Biochemist: The target is a bacterial SnoaL-like domain-containing protein: MAIALPKPIADYFAADAAKDADGVARCFSDEAIVRDEGHAYSGRDAIRQWKTASSQKYSYTVEPVAIAMEGDRTVVTGHVAGDFPGSPVDLRYGFTLDGGKIAGLEIVA

The starting nanobody is: QLQLVESGGGLVQAGGSMRLSCAASRNTYNLVVGWHRQAPGKQRELVAKIMQDSTDYADSVKGRFTISRDNTKNTVYLQMNSLKVEDTAVYYCAAVNLGLTASYWGQGTQVTVSS

Co-folded model of the target and the binder:
Amino acid sequence: MAIALPKPIADYFAADAAKDADGVARCFSDEAIVRDEGHAYSGRDAIRQWKTASSQKYSYTVEPVAIAMEGDRTVVTGHVAGDFPGSPVDLRYGFTLDGGKIAGLEIVA
Amino acid sequence: QLQLVESGGGLVQAGGSMRLSCAASRNTYNLVVGWHRQAPGKQRELVAKIMQDSTDYADSVKGRFTISRDNTKNTVYLQMNSLKVEDTAVYYCAAVNLGLTASYWGQGTQVTVSS
Repeated sequence: MAIALPKPIADYFAADAAKDADGVARCFSDEAIVRDEGHAYSGRDAIRQWKTASSQKYSYTVEPVAIAMEGDRTVVTGHVAGDFPGSPVDLRYGFTLDGGKIAGLEIVA
Repeated sequence: QLQLVESGGGLVQAGGSMRLSCAASRNTYNLVVGWHRQAPGKQRELVAKIMQDSTDYADSVKGRFTISRDNTKNTVYLQMNSLKVEDTAVYYCAAVNLGLTASYWGQGTQVTVSS
């Protein structure tokens, strides 16, 4: 059963499912930041490269199963399954939205 | 760049206990860290994993094994109780970042359970 997601978040997951790193990057604002493992990927080019790395490294699916507001963040819980060590796992995607675009993303547990 | 080093393996009699340690070169709180094992002639299998404060276990070890971490030592532990001969395997520590861009593996430590 699909859950309703704000448009830029729905577009993010759709592009990710299609392994479309350019499409993922276009969901973000020009100066958006992705934080992963304490590293910051700033701007669309860095975000494209970040997503390219994951798509080339693993084959995985993400099923969004919950959404909640936590402060200024829209947090989506995704059930992630694939060929990575520790699969399957539920991850929390903390999105900051601005003007119909994603201004920030931090993936946490 | 993350280095993982397992220790604590060895020989133990069935019914006994053993604790494995996975020492990391940096903090692993924001990684999926798991213990995997590979018995002779078998495929490697996930035994237990920890991600921040969430833990999960394979059915074959539930109630007997406990994964835990000490963030001050950058170490993840696997406490193994009520050991069985079928727990004999090489045990590997592995980690993957939440963005799924990299994984890291230790060298493995042998656990041998004798009857």

Structural biologist: Every structure and outcome here is a computed prediction, with no experimental confirmation.

Biochemist: Numbering each chain sequentially, should I expect V32L/A102K to change binding?

Structural biologist: Yes, for the better, the prediction says, so this becomes the incumbent. In CDR1, valine only grazes target G86 and V89; the longer leucine rests against both and reaches F84. In CDR3, alanine's faint contacts give way to a lysine salt bridge with target E37, which binder Y104 now hydrogen-bonds too. Either edit could be responsible.

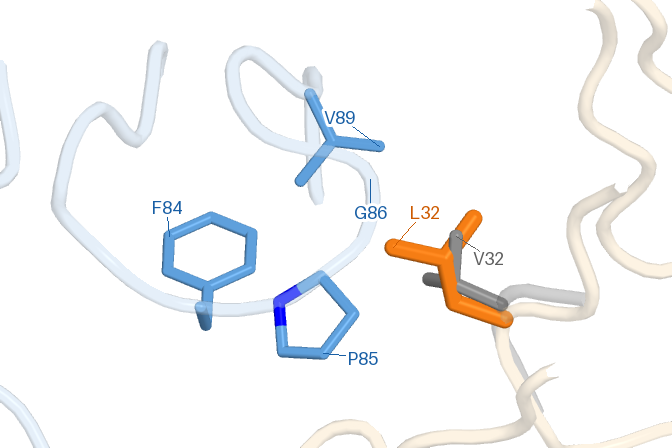
V32L beside target F84, G86 and V89, with the old side chain gray, the new one orange and target residues blue. Here and below, any dashes link polar atoms that lie close in one sampled model; a bond that most other predictions lack is treated as absent in the text.

Biochemist: Does R26K/L100A weaken or strengthen the modelled grip?

Structural biologist: It greatly weakens the predicted grip. In the incumbent, CDR1's R26 pairs with target E37, and CDR3's L100 lies against target Y60 and F84. Alanine probably sacrifices that hydrophobic contact, but the variant cannot be placed reliably.

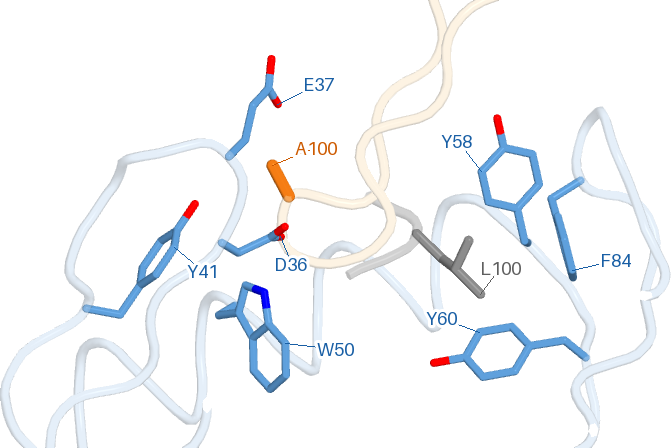
L100A overlaid on the earlier pose, near target Y58, Y60 and F84.

Biochemist: Is K49D/G99T expected to bind less well than the incumbent?

Structural biologist: Yes, far weaker binding is predicted, in a different pose. CDR2's K49 hydrogen-bonds to the backbone of target G86 and P88; aspartate instead meets Y58 and P85. In CDR3, glycine's backbone bond to target D36 gives way to threonine contacts with L91, Y93 and I107. Either loss might unseat the binder.

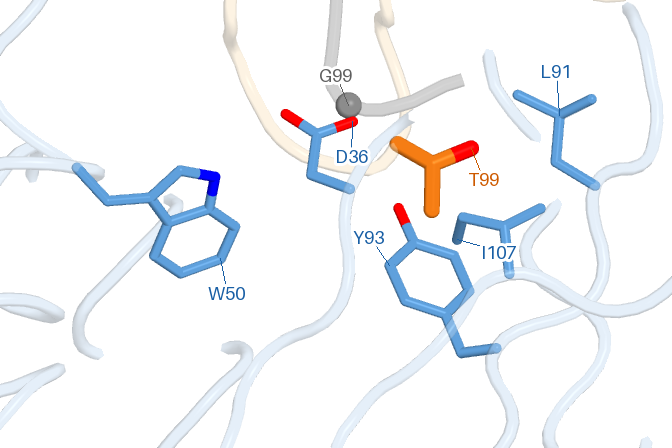
G99T with target D36, L91, Y93 and I107.

Biochemist: What does R26L/L100W do to computed affinity?

Structural biologist: It sharply reduces predicted affinity. Leucine cannot keep the salt bridge to target E37. Tryptophan retains target Y60 and F84 and adds Y58, V80, V89 and L91, but this step cannot separate its effect from the lost charge.

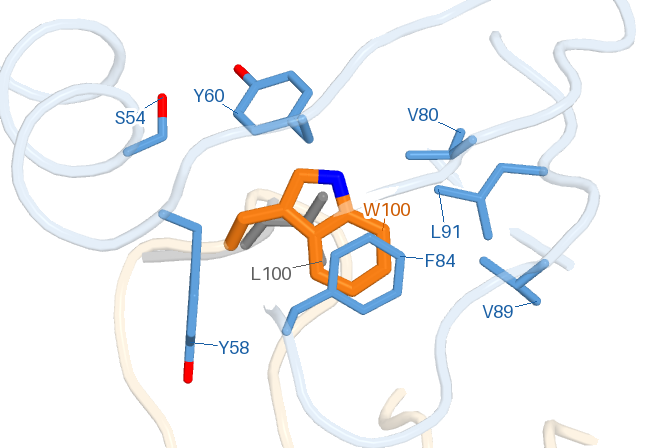
L100W among target Y58, Y60, V80, F84, V89 and L91.

Biochemist: Any binding penalty expected from L100Q?

Structural biologist: Yes, a large predicted penalty. Glutamine leaves target Y60 and F84 and merely brushes K57. The pose shifts, and binder R26 and L31 lose target E37. A polar amide presumably suits that aromatic patch poorly.

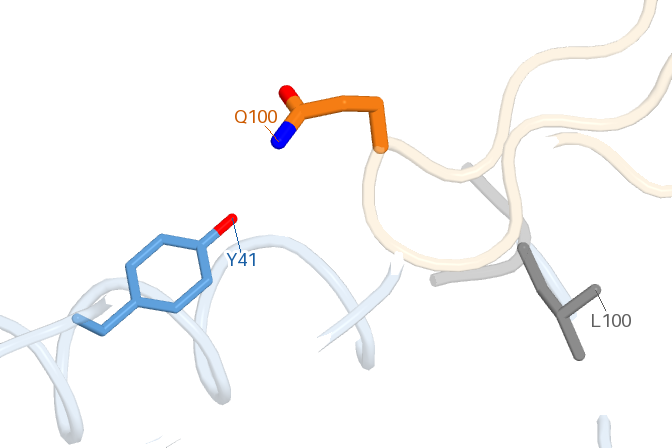
L100Q near target Y41, with the old binder overlaid on the new pose.

Biochemist: Is M51L expected to be worse at binding than the incumbent?

Structural biologist: No, it's predicted to be better, and it is carried forward. In CDR2, methionine touches target V89, L91 and A109, while leucine keeps only A109. Binder L98 now reaches target L91, so the shorter side chain may leave it room.

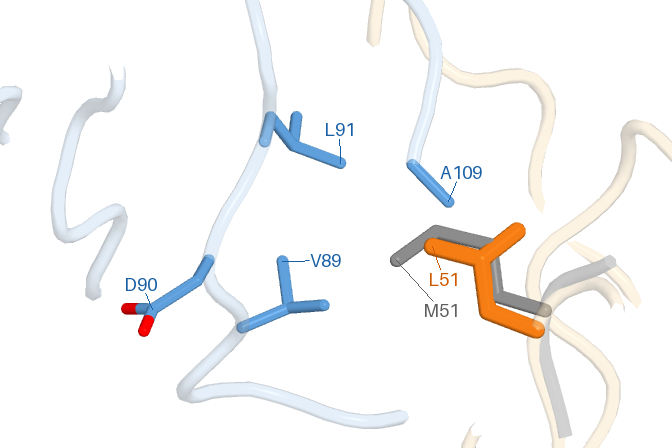
M51L beside target V89, L91 and A109.

Biochemist: Should I expect L51M/L100I to leave binding intact or change it?

Structural biologist: Expect a change for the worse. Methionine regains its old contacts, and binder L98 again loses target L91. Isoleucine keeps target Y60 and F84 and adds Y58. Because this step also undoes the previous gain, isoleucine's own effect is unclear.

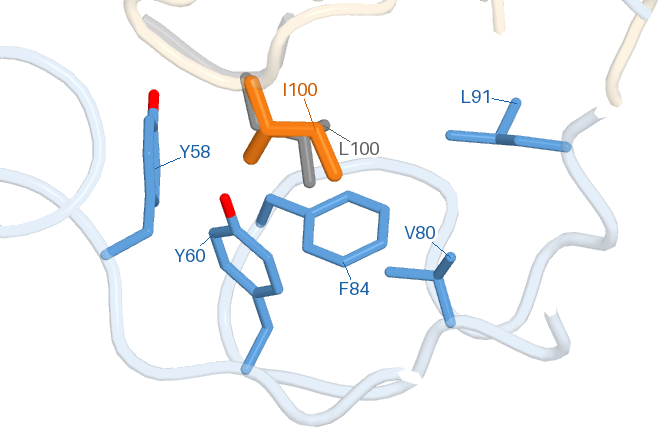
L100I with target Y58, Y60 and F84.

Biochemist: Does L100W alone strengthen or weaken the predicted grip?

Structural biologist: It weakens the modelled grip greatly, even with binder R26 present. Tryptophan adds target V80, V89 and L91 to leucine's partners, while binder Y104 loses its packing against target E37. The bulky ring may disturb how CDR3 sits, despite touching more.

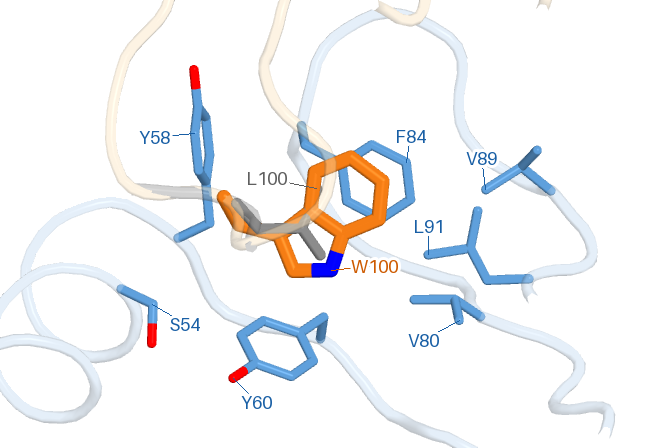
L100W against target Y60, V80, F84, V89 and L91.

Biochemist: Is L31D/L98P expected to bind less well than the incumbent?

Structural biologist: Yes, weaker binding is predicted. CDR1's L31 leans on target E37, whereas aspartate finds no stable partner, perhaps through charge repulsion. In CDR3, leucine spans target L91, I107 and V108, but the compact proline holds only I107. Both losses could matter.

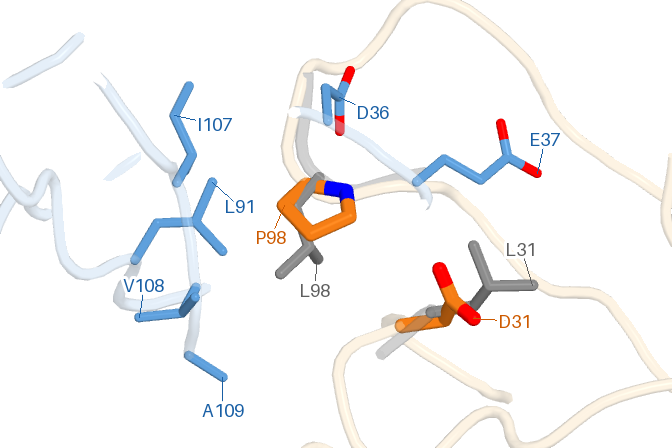
L98P and L31D with target E37, L91, I107 and V108.

Biochemist: What does K49L do to predicted affinity?

Structural biologist: It lowers computed affinity a great deal. The binder adopts another pose, with leucine against target Y58 and P85. Like aspartate earlier, leucine cannot donate side-chain hydrogen bonds to the backbone of target G86 and P88, suggesting that lysine anchors the orientation.

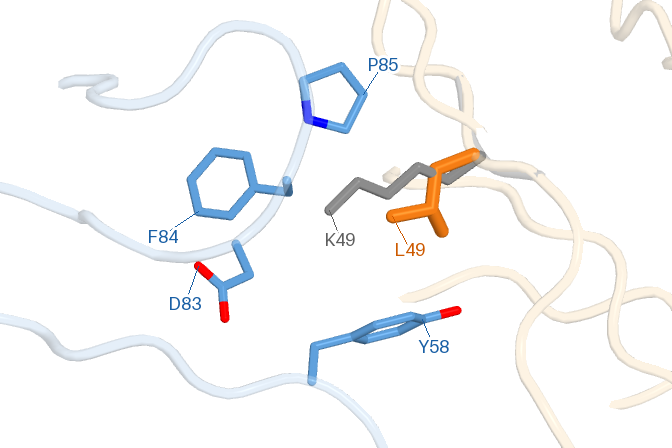
K49L near target Y58 and P85, with the old binder overlaid on the new pose.

Biochemist: Any modelled binding penalty from S103Y?

Structural biologist: Yes, a penalty is predicted. This CDR3 serine hydrogen-bonds to target Y58 and touches P85; tyrosine instead lies against K57 and Y58. Nearby contacts rearrange, with binder T101 losing target A53, so the ring may be too large here.

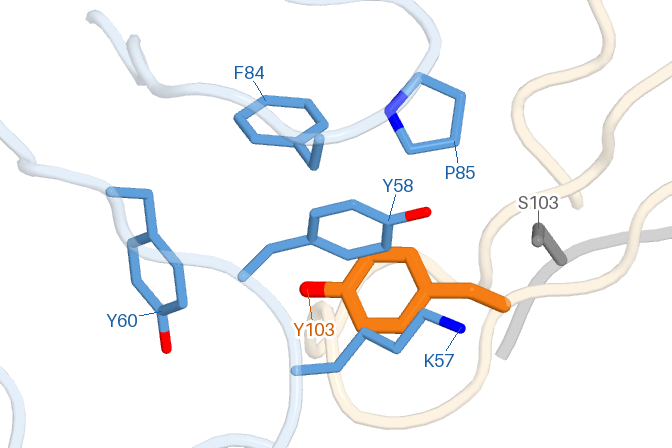
S103Y beside target K57, Y58 and P85.

Biochemist: Is L100Y/S103I expected to be worse at binding than the incumbent?

Structural biologist: Yes, far worse in the prediction. Tyrosine meets target W50 and A53 instead of Y60 and F84. Isoleucine trades serine's hydrogen bond for nonpolar contact with target Y58, F84 and P85, and binder K102 loses its salt bridge. The pair seems to displace CDR3.

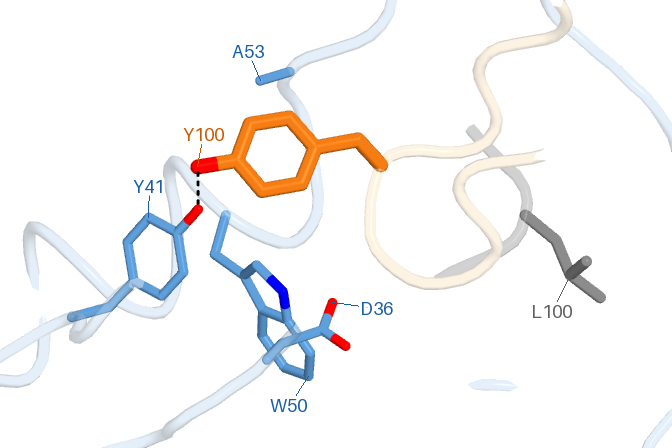
L100Y near target W50 and A53, with the old binder overlaid on the new pose.

Biochemist: Should I expect Q52G/K102N to change binding?

Structural biologist: Expect a change for the better; both edits join the incumbent. In CDR2, glycine gives up most of glutamine's contact with target A109, whose backbone now hydrogen-bonds to binder N30. Asparagine drops the salt bridge to target E37 and just skims K57 and Y58. The new bond may help, but the contacts neither fully explain the gain nor single out an edit.

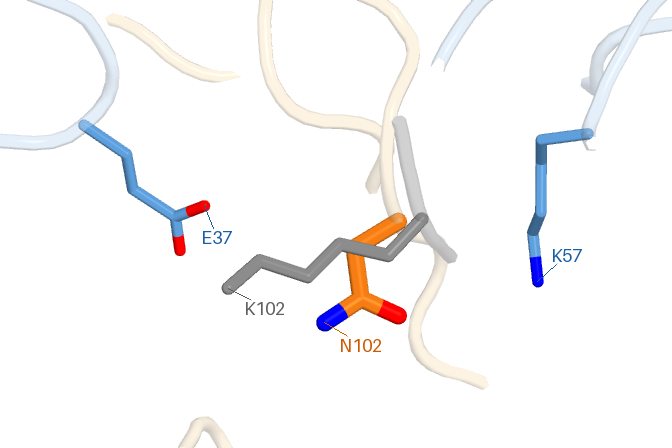
K102N with target E37 and K57.

Biochemist: Does L51F weaken or strengthen the modelled grip?

Structural biologist: It weakens the predicted grip. Like methionine, phenylalanine extends beyond target A109 to V89 and L91, and binder L98 loses target L91. Both longer side chains appear to compete with CDR3 for that surface.

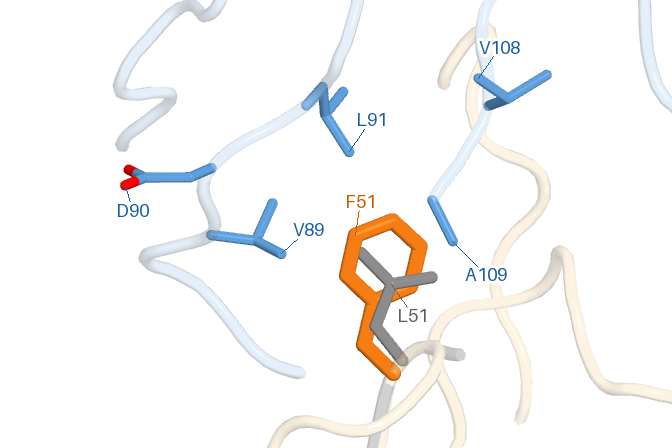
L51F against target V89, L91 and A109.

Biochemist: Is L100Q/N102H expected to bind less well?

Structural biologist: Yes, much weaker binding is predicted. Glutamine leaves target Y60 and F84 to hydrogen-bond with the backbone of W50 and S55, and histidine also settles against S55. Binder L98 loses target I107 and V108, and binder G99 loses target D36. The new polar contacts apparently cannot compensate.

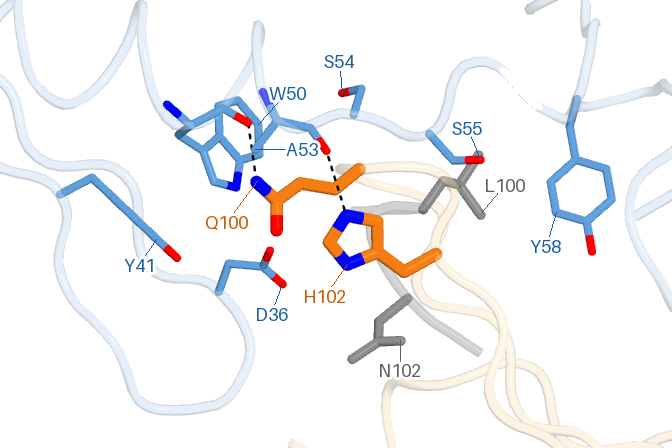
L100Q and N102H with target D36, W50 and S55.

Biochemist: What does L100Y alone do to computed affinity?

Structural biologist: It cuts predicted affinity steeply. Tyrosine keeps target Y60 and F84 and adds Y58, V80 and L91, so lost contacts don't explain it. As with tryptophan, I infer that leucine's size and shape fit better.

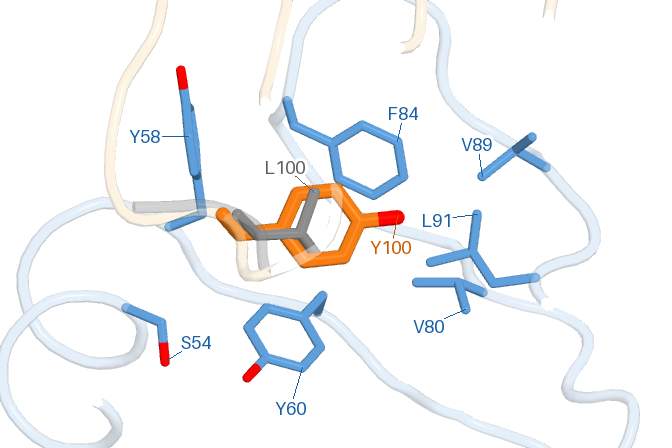
L100Y among target Y58, Y60, V80, F84 and L91.

Biochemist: Any binding penalty predicted for N30L/V96L?

Structural biologist: Yes, a computed penalty. In CDR1, leucine forfeits asparagine's hydrogen bond to the backbone of target A109. In CDR3, valine touches target P85, whereas leucine reaches Y58 and F84, possibly crowding binder L32, which loses target F84. Either edit could carry the cost.

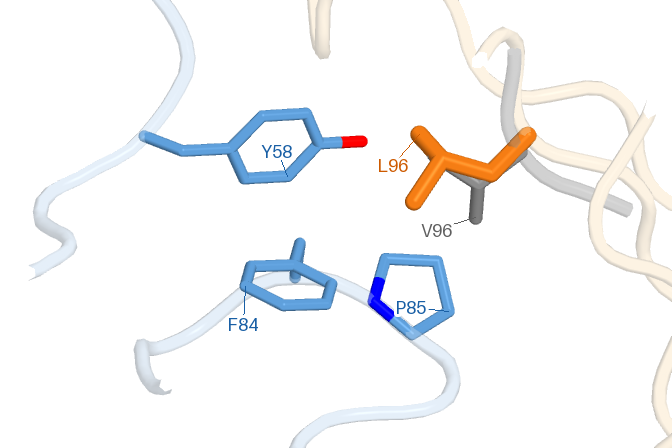
V96L beside target Y58, F84 and P85.

Biochemist: Which design comes out best overall?

Structural biologist: The one carrying V32L/M51L/Q52G/A102N relative to the start. It is predicted to bind far better, with a confidently modelled interface: QLQLVESGGGLVQAGGSMRLSCAASRNTYNLLVGWHRQAPGKQRELVAKILGDSTDYADSVKGRFTISRDNTKNTVYLQMNSLKVEDTAVYYCAAVNLGLTNSYWGQGTQVTVSS

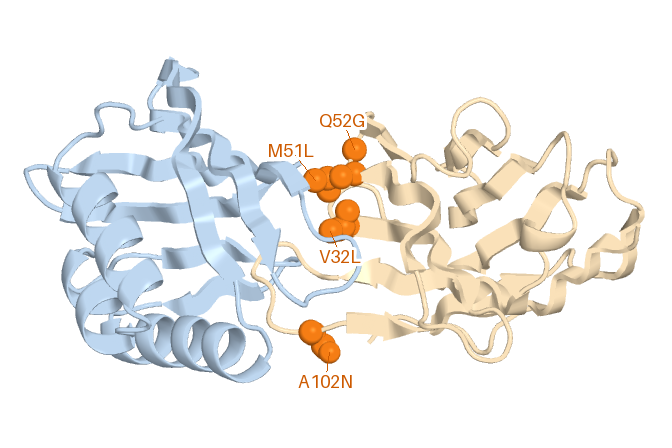
The final complex, with the target pale blue, the binder pale orange and side chains that differ from the start as orange spheres.

Biochemist: What does this target want from a binder?

Structural biologist: The predictions favor medium-sized aliphatic side chains on its hydrophobic surface: binder L100 against target Y60 and F84, binder L98 across target L91, I107 and V108, and binder L51 confined to target A109. Among polar contacts, they favor binder K49 bonding to the backbone of target G86 and P88, and a small S103 bonding to target Y58.

The favored design also places binder R26 at target E37, G99 at target D36, N30 at target A109 and L32 at target F84. Support for these, as for binder L98, G52 and N102, comes from paired edits.

The predictions argue against large aromatics or glutamine at binder position 100, methionine or phenylalanine at 51, tyrosine at 103, and losing the lysine at 49. A side chain that touches more of this target often fares worse than one that leaves its neighbors' contacts in place.